Recognition of a ubiquitin-like domain by a nanobody

The target is the ubiquitin-like domain-containing protein of jawed vertebrates (Gnathostomata), and the sequence used may be one domain of it. The site spans several β-strands and their adjoining loops, where hydrophobic side chains lie among polar and basic ones. A prediction model supplies every structure and binding outcome here; none is measured.

Target sequence: MGRTYQVSVIGMQGEKKTIDVANSEEEFNNMTVEKFKKKLAEKLPQEASDLSALRLLYTSKQLNDTDKFSDHGIKDKAIICIIIRLPGGR

Starting nanobody: EVQLLESGGGLVQPGGSLRLSCAASGRTSDIIVMAWFRQAPGKERELVSEIYLAGITVYADSVKGRFTISRDNSKNTLYLQMNSLKPEDTAVYYCNAASRRIRASDIYWGQGTLVTVSS

The two are predicted to dock like this:
């Protein structure tokens, strides 16, 4: 029956956190990067407090907000790296 | 910026072993992930393995149990130990690094090293 599809995210200090994404393969494959970023903001507010600065890296490619997980071949238990733009000096 | 230089490729028989190295220089303190990719003739470049800042590793299914990624912090060098090599492992192997900074130019590639597995 239904099962949970997950990804792991690597945060700014290198810590790994597992995120439940979807309960069906169809929902998982159609998950957009934008929707996933909003999910991250809810689950990891320390890492994703500013959605406009939040970028995601998968297999050495920065993901665009309108991309679907299936566009990049992201599968259950994939690892996604969080990149946060650091503030300038001052 | 980061410069990456691969070495250690060569010709090896099936079942043999090879160790690839990737020397990183420049602004290496910002690197959050390093990886090995490979590209066989006529195929798209594919991920072989990744190692993240905290030591978490990822392997493609086709290499699990045979390949080991590691990093020597004192030498800023990434390694790929390749054991039980098969003809399908024949490819140009590329070192890759990504830094924490938000810029398109923060993803770096080496020029590649050829591995040929042939009897």
């Amino acid at each position: 029956m239904g099962r949970t599809y997950q990804v792991s995210v690597i945060g700014m200090q290198g810590e790994k956190k597992t995120i439940d994404v979807a309960n069906s393969e169809e929902e998982f494959n159609n998950m957009t990067v934008e929707k996933f970023k909003k999910k991250l903001a809810e689950k990891l507010p320390q890492e994703a407090s500013d959605l406009s600065a939040l970028r995601l890296l998968y297999t050495s490619k920065q993901l665009n907000d309108t991309d679907k997980f299936s566009d990049h071949g992201i599968k259950d238990k994939a690892i996604i790296c969080i990149i946060i733009r650091l503030p300038g000096g001052r | 910026e980061v410069q990456l230089l691969e070495s250690g490729g060569g010709l090896v028989q099936p079942g043999g072993s090879l160790r690839l190295s990737c020397a990183a220089s420049g602004r290496t303190s910002d690197i959050i992930v390093m990886a090995w990719f490979r590209q066989a003739p006529g195929k798209e470049r594919e991920l072989v393995s990744e190692i993240y800042l905290a030591g978490i590793t990822v392997y493609a299914d086709s290499v699990k149990g045979r390949f080991t990624i590691s990093r020597d912090n004192s030498k800023n060098t990434l390694y790929l130990q390749m054991n039980s090599l098969k003809p399908e492992d024949t490819a140009v192997y590329y070192c890759n690094a990504a830094s924490r900074r938000i810029r398109a130019s923060d993803i770096y590639w080496g020029q590649g090293t050829l591995v040929t597995v042939s009897s």

Numbering is sequential along each chain and follows no antibody scheme. Replacements are always in the nanobody, whose binding loops are CDR1, CDR2 and CDR3. Each design is made from and compared with the reference, the best design so far, which is initially the starting nanobody.

Design 1. The replacements are p.Ile32Leu in CDR1 and p.Arg100Asp and p.Ile102His in CDR3. Ile32 rests on target Cys81, Ile102 on target Ile83, and Arg100 lies against target Met12, hydrogen-bonding to its backbone. The resulting interface is plausibly less stable, and no reliable pose emerges. Aspartate lacks arginine's reach and hydrogen-bond donors, which may matter, but three contacts change together.

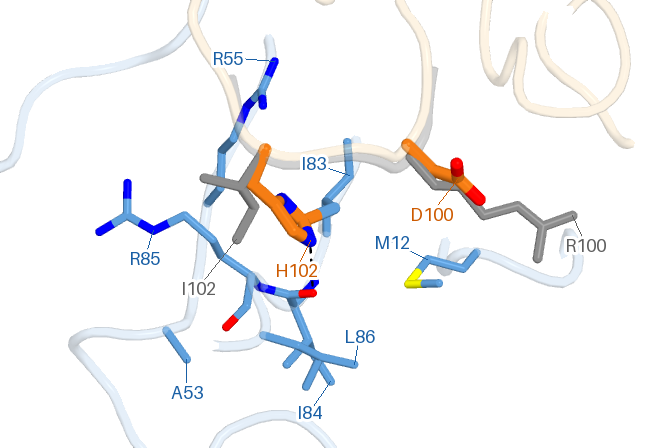
Replacements p.Ile102His and p.Arg100Asp near target Met12, Ile83 and Leu86, with old side chains gray, new ones orange and target residues blue. Dashes in these pictures mark polar contacts in a single prediction; the discussion ignores those that don't recur across predictions.

Design 2. Consider p.Tyr52His, p.Ile102Ala and p.Ile107Asp. Tyr52 in CDR2 covers target Ile10 and Ile79, Ile102 meets target Ile83, and Ile107 in CDR3 grazes target Leu57 and Ser60 to Gln62. The combination tends to worsen predicted binding and leaves the pose uncertain. Each replacement removes nonpolar surface, a possible shared cause.

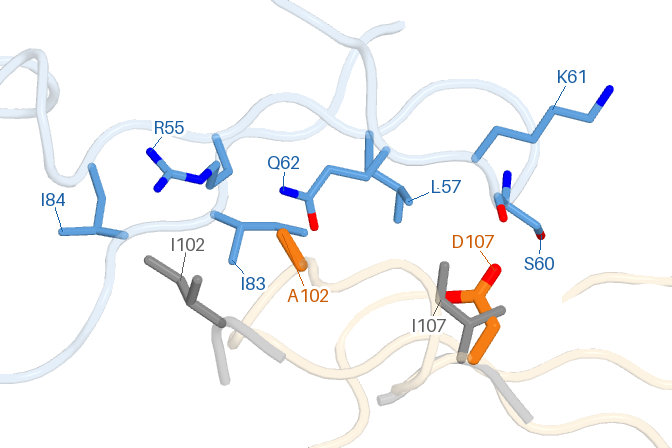
Replacements p.Ile102Ala and p.Ile107Asp, laid onto the reference pose, near target Leu57, Gln62 and Ile83.

Design 3. Here p.Tyr52Met, p.Ile56Met and p.Arg100Trp alter the residues lying against target Ile10 and Ile79, Lys16, and Met12, respectively. The computed effect on binding is negative, with no dependable pose. All three newcomers can make nonpolar contacts, so hydrophobicity alone seems insufficient; shape or the arginine's hydrogen bond may count.

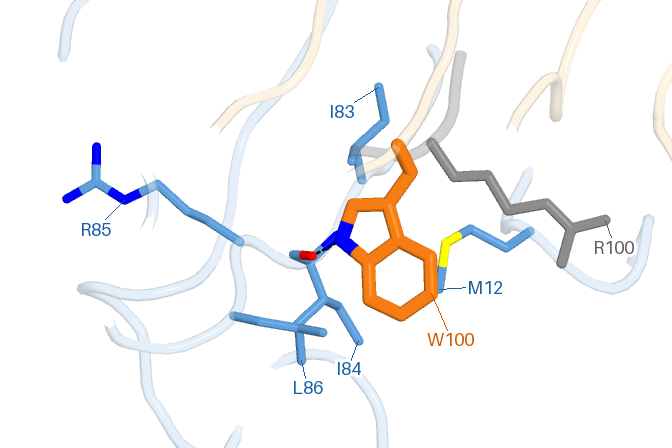
Replacement p.Arg100Trp near target Met12, Ile84 and Leu86.

Design 4. This design combines p.Glu50Asn, at a CDR2 position that brushes target Thr59, with p.Ile102Asp, opposite target Ile83. The modelled complex is likely looser than with the reference, and its geometry is unresolved. A carboxylate is costly to desolvate against isoleucine, although the contribution of Asn50 cannot be separated.

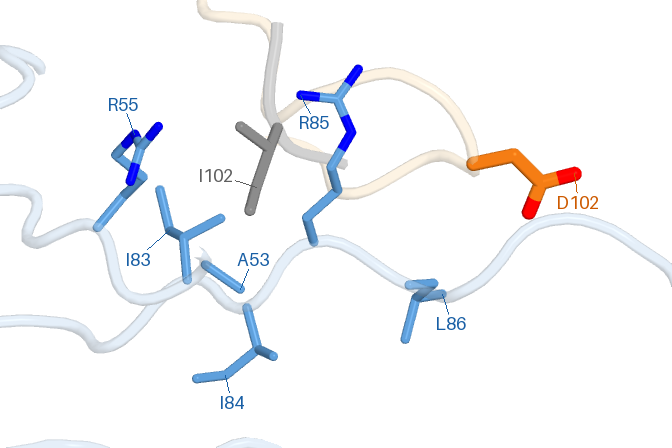
Replacement p.Ile102Asp, laid onto the reference pose, near target Arg55, Ile83 and Arg85.

Design 5. The replacements are p.Tyr52Leu, p.Arg101Tyr and p.Ile107Val. Tyr52 sits on target Ile10 and Ile79, whereas CDR3 residues Arg101 and Ile107 only skim target Ile83 and the Leu57 region, respectively. The predicted interface is plausibly less stable, and the nanobody finds no settled placement. Position 52 has the most contact to lose, but the result belongs to the combination.

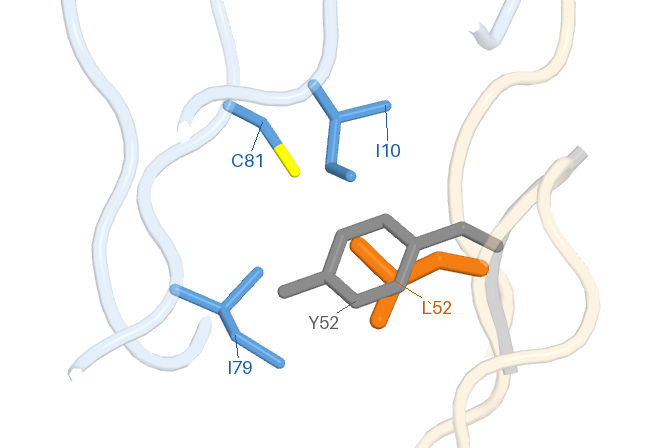
Replacement p.Tyr52Leu near target Ile10, Ile79 and Cys81.

Design 6. Consider p.Glu50Ser, at the edge of target Thr59, and p.Asn96Asp, in a CDR3 residue that hydrogen-bonds to target Ser60. The pair tends to worsen predicted binding, without a trustworthy pose. Aspartate keeps asparagine's shape but adds a charge that may be poorly accommodated here; losing Glu50 could also matter.

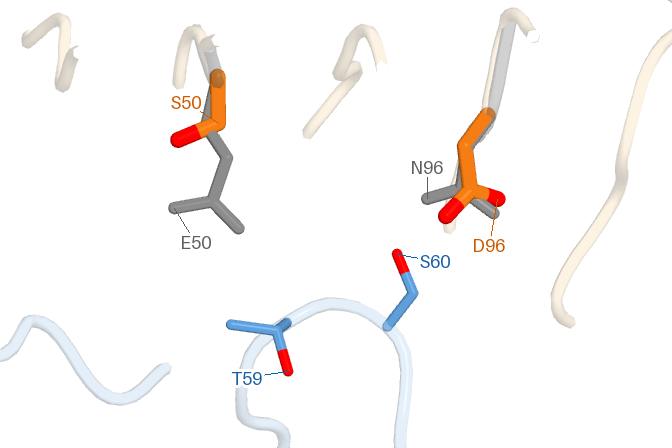
Replacements p.Asn96Asp and p.Glu50Ser, laid onto the reference pose, near target Thr59 and Ser60.

Design 7. The single replacement p.Ser99Ile changes a CDR3 residue in marginal contact with target Ile83. Its computed effect on binding is negative, and the pose becomes uncertain. So faint a contact does not explain the loss. A β-branched side chain may restrict the conformation of the loop.

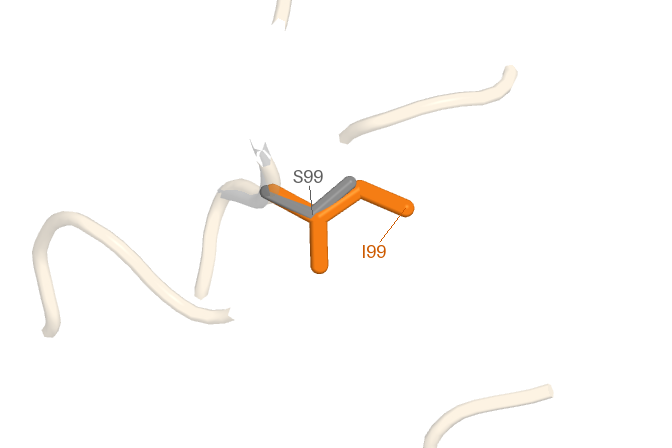
Replacement p.Ser99Ile, laid onto the reference pose, with no target residue close enough to draw.

Design 8. The replacements are p.Tyr52Arg, p.Val58Ile and p.Arg100Asn. Tyr52 and its CDR2 neighbour Val58 share target Ile79, Tyr52 also reaches target Ile10, and Arg100 engages target Met12. The modelled complex is likely much looser than with the reference, and no convincing arrangement is found. A positive charge against two isoleucines is a reasonable suspect, though it is not isolated.

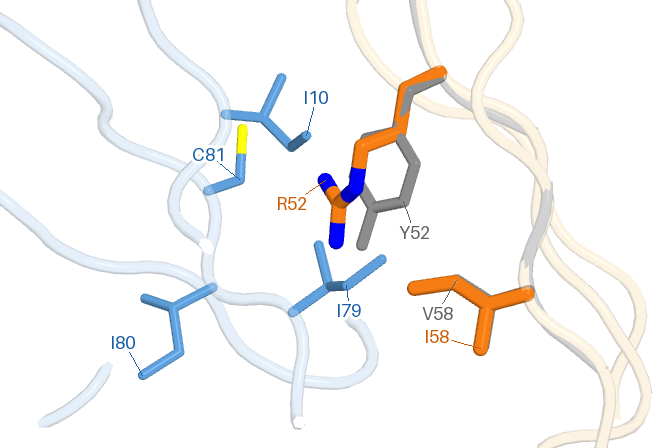
Replacements p.Tyr52Arg and p.Val58Ile, laid onto the reference pose, near target Ile10, Ile79 and Cys81.

Design 9. Here p.Tyr52Val replaces the ring over target Ile10 and Ile79, and p.Arg100Lys replaces the side chain along target Met12. The predicted interface is plausibly less stable, with its pose undetermined. Valine covers less surface, while lysine keeps arginine's charge without its flat array of hydrogen-bond donors. Either difference could contribute.

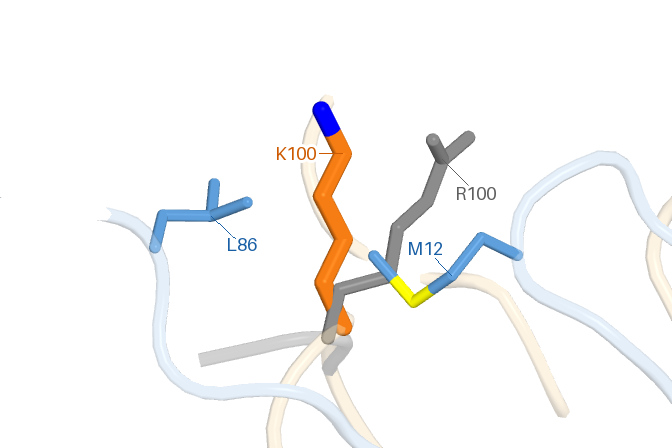
Replacement p.Arg100Lys, laid onto the reference pose, near target Met12 and Leu86.

Design 10. Consider p.Glu50Lys, p.Tyr52Lys and p.Ile102His, at positions that respectively graze target Thr59, cover target Ile10 and Ile79, and meet target Ile83. Together they tend to worsen predicted binding greatly, leaving no credible pose. CDR2 becomes considerably more positive, which may suit neither the nonpolar patch nor the basic residues around the site.

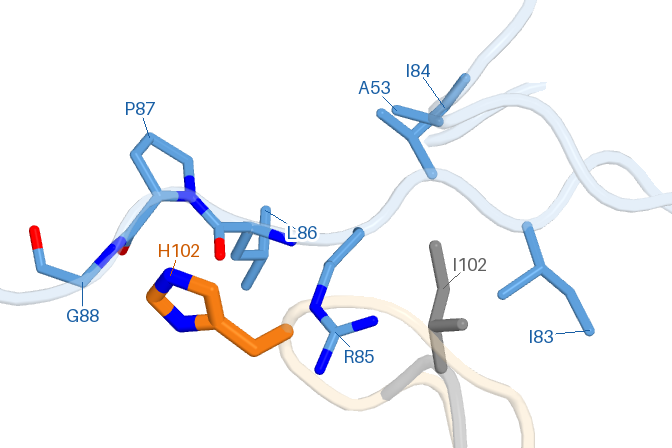
Replacement p.Ile102His, laid onto the reference pose, near target Ile83, Arg85 and Leu86.

Design 11. The replacements p.Ile32Tyr, p.Ala54Pro and p.Ile102Leu involve all three loops, at contacts with target Cys81, Gly14 and Ile83, respectively. Their computed effect on binding is negative, and the placement is unreliable. Tyrosine may crowd the cysteine, proline may constrain the CDR2 turn, and leucine branches differently from isoleucine. The design cannot distinguish these possibilities.

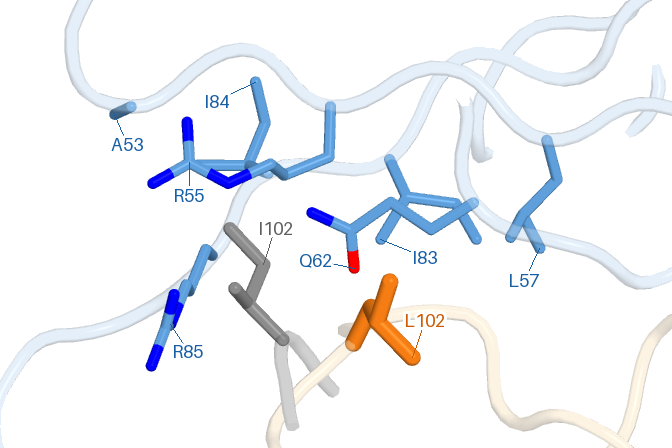
Replacement p.Ile102Leu near target Arg55, Leu57 and Ile83.

Design 12. The sole replacement is p.Val58Phe, where valine rests against target Ile79. The modelled complex is likely looser than with the reference and has no well-defined pose. Both side chains are hydrophobic, so the ring is probably too large or awkwardly shaped for this spot.

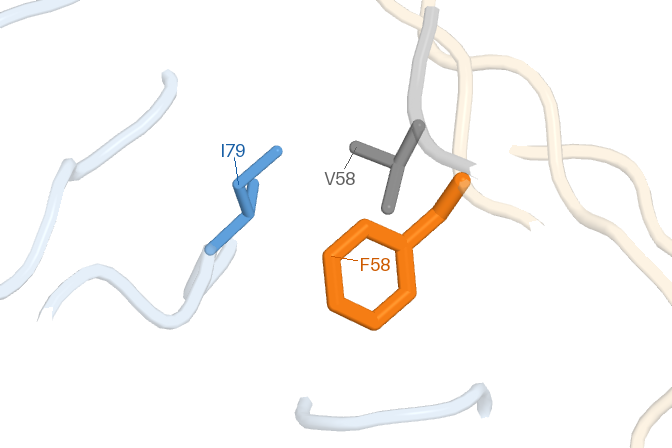
Replacement p.Val58Phe beside target Ile79.

Design 13. This design joins p.Tyr52Ser, over target Ile10 and Ile79, to the CDR3 replacements p.Ala98Pro and p.Ser99Leu, at positions that skim target Leu57 and Ile83. The predicted interface is plausibly as stable as before, and the reference stays. Ser52 gives up target Ile79, retains Ile10 and hydrogen-bonds to the target's Gly14 backbone. Pro98 settles on target Leu57 and nanobody Val33 on target Cys81, while Leu99 remains peripheral. The gains may offset the missing ring, which is evidently dispensable in this setting.

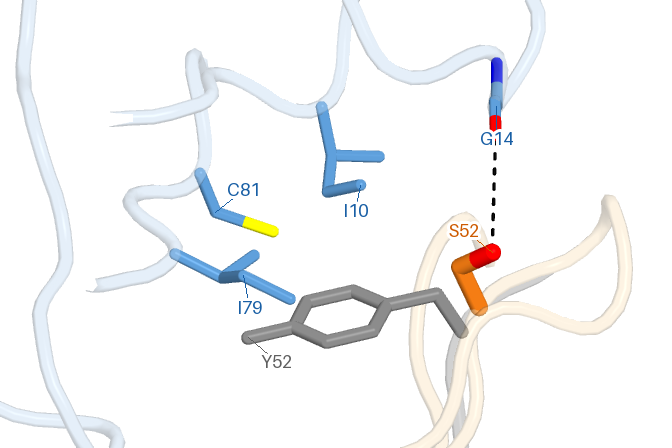
Replacement p.Tyr52Ser near target Ile10, Gly14, Ile79 and Cys81.

Design 14. Consider p.Tyr52Lys alone, again at the contact with target Ile10 and Ile79. It tends to worsen predicted binding greatly, and no secure pose remains. This replacement is thus enough for a large loss. Since serine is tolerated in design 13, the likely difficulty is burying a positive charge, consistent with designs 8 and 10.

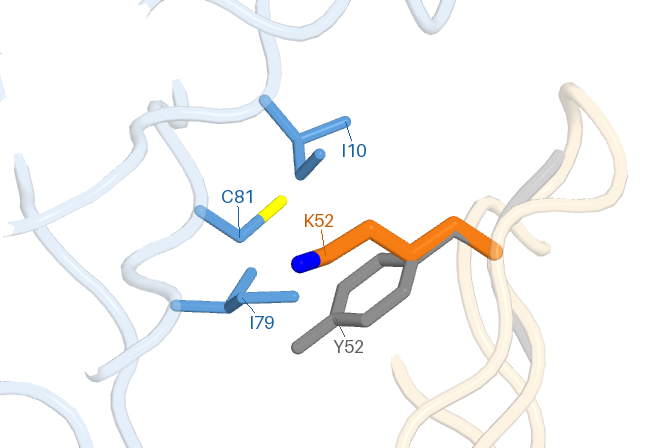
Replacement p.Tyr52Lys, laid onto the reference pose, near target Ile10, Ile79 and Cys81.

Design 15. The replacements are p.Ala54Met, where alanine lies against target Gly14, and p.Asn96Leu, where asparagine hydrogen-bonds to target Ser60. The computed effect on binding is strongly positive, and this design becomes the reference. Met54 maintains the contact with target Gly14, and Leu96 trades the hydrogen bond for packing against target Ser60. Added nonpolar contact or a better-seated CDR3 might be responsible, but neither replacement can be credited separately.

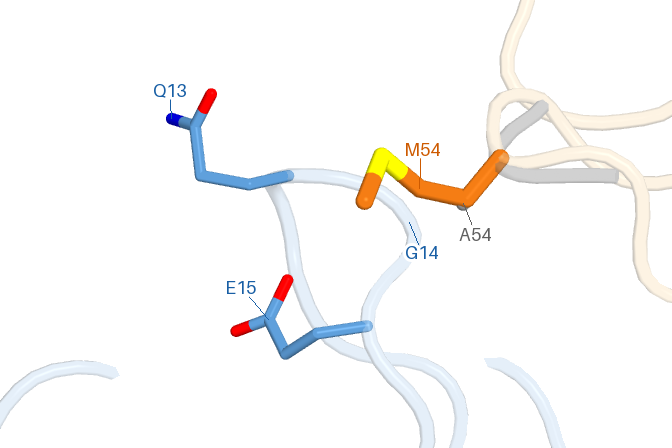
Replacement p.Ala54Met near target Gln13, Gly14 and Glu15.

Design 16. The single replacement is p.Arg101Tyr. In the current reference, Arg101 lies against target Met12 and Leu86. The modelled complex is likely tighter than with the reference, and Tyr101 is carried forward with Met54 and Leu96. The ring keeps both contacts and adds target Ile84, although nanobody Val58 leaves target Ile79. An uncharged aromatic face probably suits this hydrophobic cluster. In design 5, the accompanying replacements or the different background may have obscured that benefit.

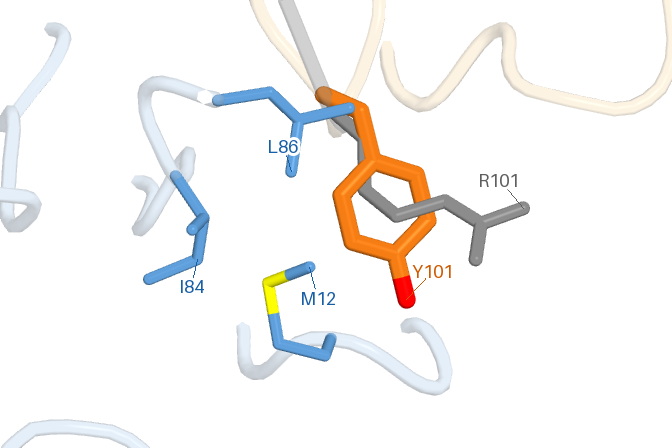
Replacement p.Arg101Tyr among target Met12, Ile84 and Leu86.

Design 17. The replacements are p.Met54Ile, p.Tyr101Leu and p.Ile102Leu. Met54 meets target Gly14, and Tyr101 covers target Met12, Ile84 and Leu86. Ile102 now contacts target Arg55 and Ile83 to Arg85, and its backbone hydrogen-bonds to those of target Ile84 and Leu86. The predicted interface is plausibly far less stable, and the pose loses definition. All three positions remain hydrophobic, which suggests that exact shape matters, perhaps in aligning the paired backbones.

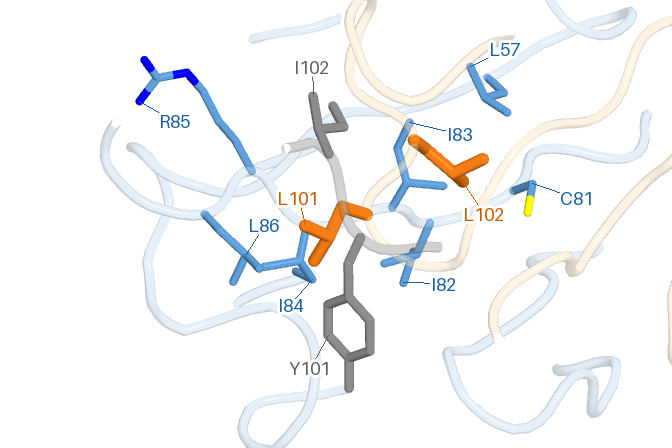
Replacements p.Ile102Leu and p.Tyr101Leu, laid onto the reference pose, near target Ile83, Ile84, Arg85 and Leu86.

Design 18. Consider p.Tyr101Arg, at the cluster of target Met12, Ile84 and Leu86, with p.Asp106Tyr, in a CDR3 residue that hydrogen-bonds to target Gln62. The pair tends to worsen predicted binding greatly. Arg101 retains only target Leu86. Tyr106 keeps a hydrogen bond to target Gln62 and packs against it, Leu57 and Ile83, yet these contacts do not rescue the design. Uncovering the cluster probably contributes, in keeping with design 16, and losing an acidic residue near a basic target surface may add to the cost.

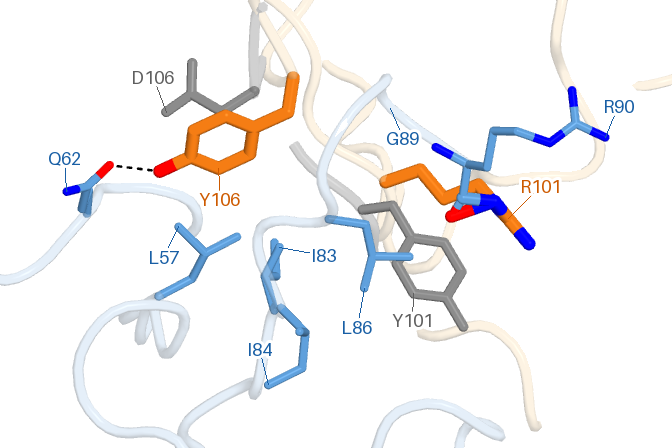
Replacements p.Tyr101Arg and p.Asp106Tyr near target Leu57, Gln62, Ile83, Ile84 and Leu86.

Design 19. The replacements are p.Tyr52Phe, p.Met54Gly and p.Leu96Asn. In the reference, these positions contact target Ile10, Ile79 and Cys81, target Gly14, and target Ser60, respectively. The computed effect on binding is positive, and all three are adopted. Phe52 preserves tyrosine's contacts, Gly54 only brushes target Gly14, and Asn96 restores the hydrogen bond to target Ser60. Nanobody Val33, Leu53 and Ile107 gain contacts with target Cys81, Gln13 and Leu57, respectively, while nanobody Leu47 leaves target Thr59 and Glu50 loses its hydrogen bonds to target Ser60. Shedding a hydroxyl and loosening the CDR2 turn may allow closer seating, though no replacement is isolated. Neither replacement from design 15 proves indispensable.

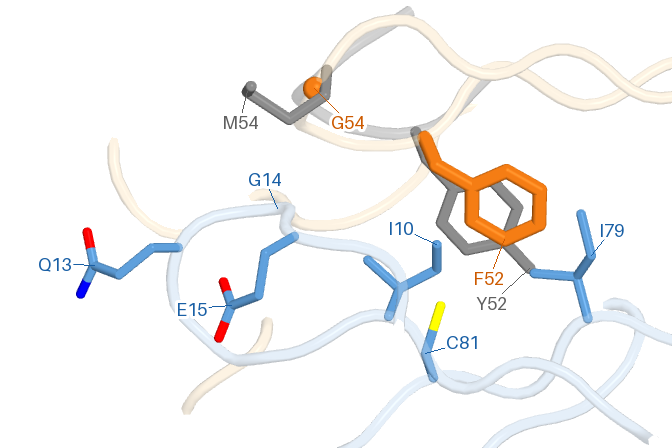
Replacements p.Tyr52Phe and p.Met54Gly near target Ile10, Gln13, Gly14, Ile79 and Cys81.

Design 19 is the best overall. It differs from the start by p.Tyr52Phe, p.Ala54Gly and p.Arg101Tyr, has a confidently modelled interface, and is predicted to bind far better.

Final nanobody: EVQLLESGGGLVQPGGSLRLSCAASGRTSDIIVMAWFRQAPGKERELVSEIFLGGITVYADSVKGRFTISRDNSKNTLYLQMNSLKPEDTAVYYCNAASRYIRASDIYWGQGTLVTVSS

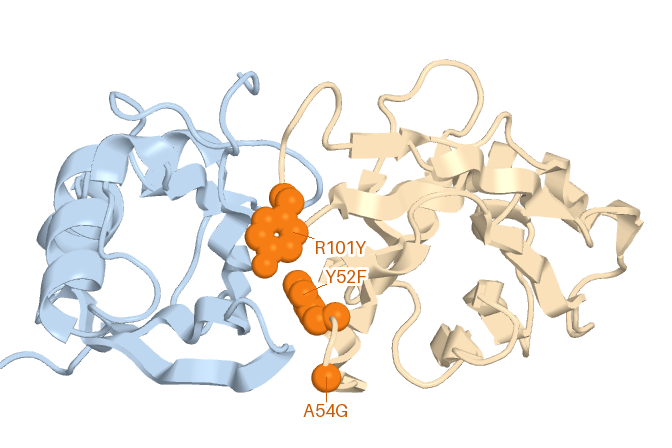
The whole final complex, with the target pale blue, the nanobody pale orange and the side chains that differ from the start as orange spheres.

The predictions favor a CDR3 that runs along target Ile83 to Leu86, paired through the backbones of nanobody Arg100 and Ile102. An aromatic residue at nanobody position 101 covers target Met12, Ile84 and Leu86, and tyrosine here is the only gain traced to a single replacement. Arg100, which hydrogen-bonds to the target's Met12 backbone, and Ile102, against target Ile83, seem best retained: every design altering them fares worse, although always with other replacements.

On the patch formed by target Ile10, Ile79 and Cys81, the predictions favor an uncharged ring at nanobody position 52, supported by the aliphatic Ile32 and Val33. Nanobody Leu53 and Ile56 meet target Gln13, Gly14 and Lys16, while position 54 accepts glycine or methionine, depending on its companions. Target Ser60, flanked by framework Phe37 of the nanobody, accepts neutral asparagine or leucine at position 96. Nanobody Asp106 and Ile107 serve target Gln62 and Leu57.

The predictions most clearly disfavor a positive charge at nanobody position 52. In the starting background they also disfavor phenylalanine at 58 and isoleucine at 99, and they give no support to exchanging one hydrophobic side chain for another without regard to shape.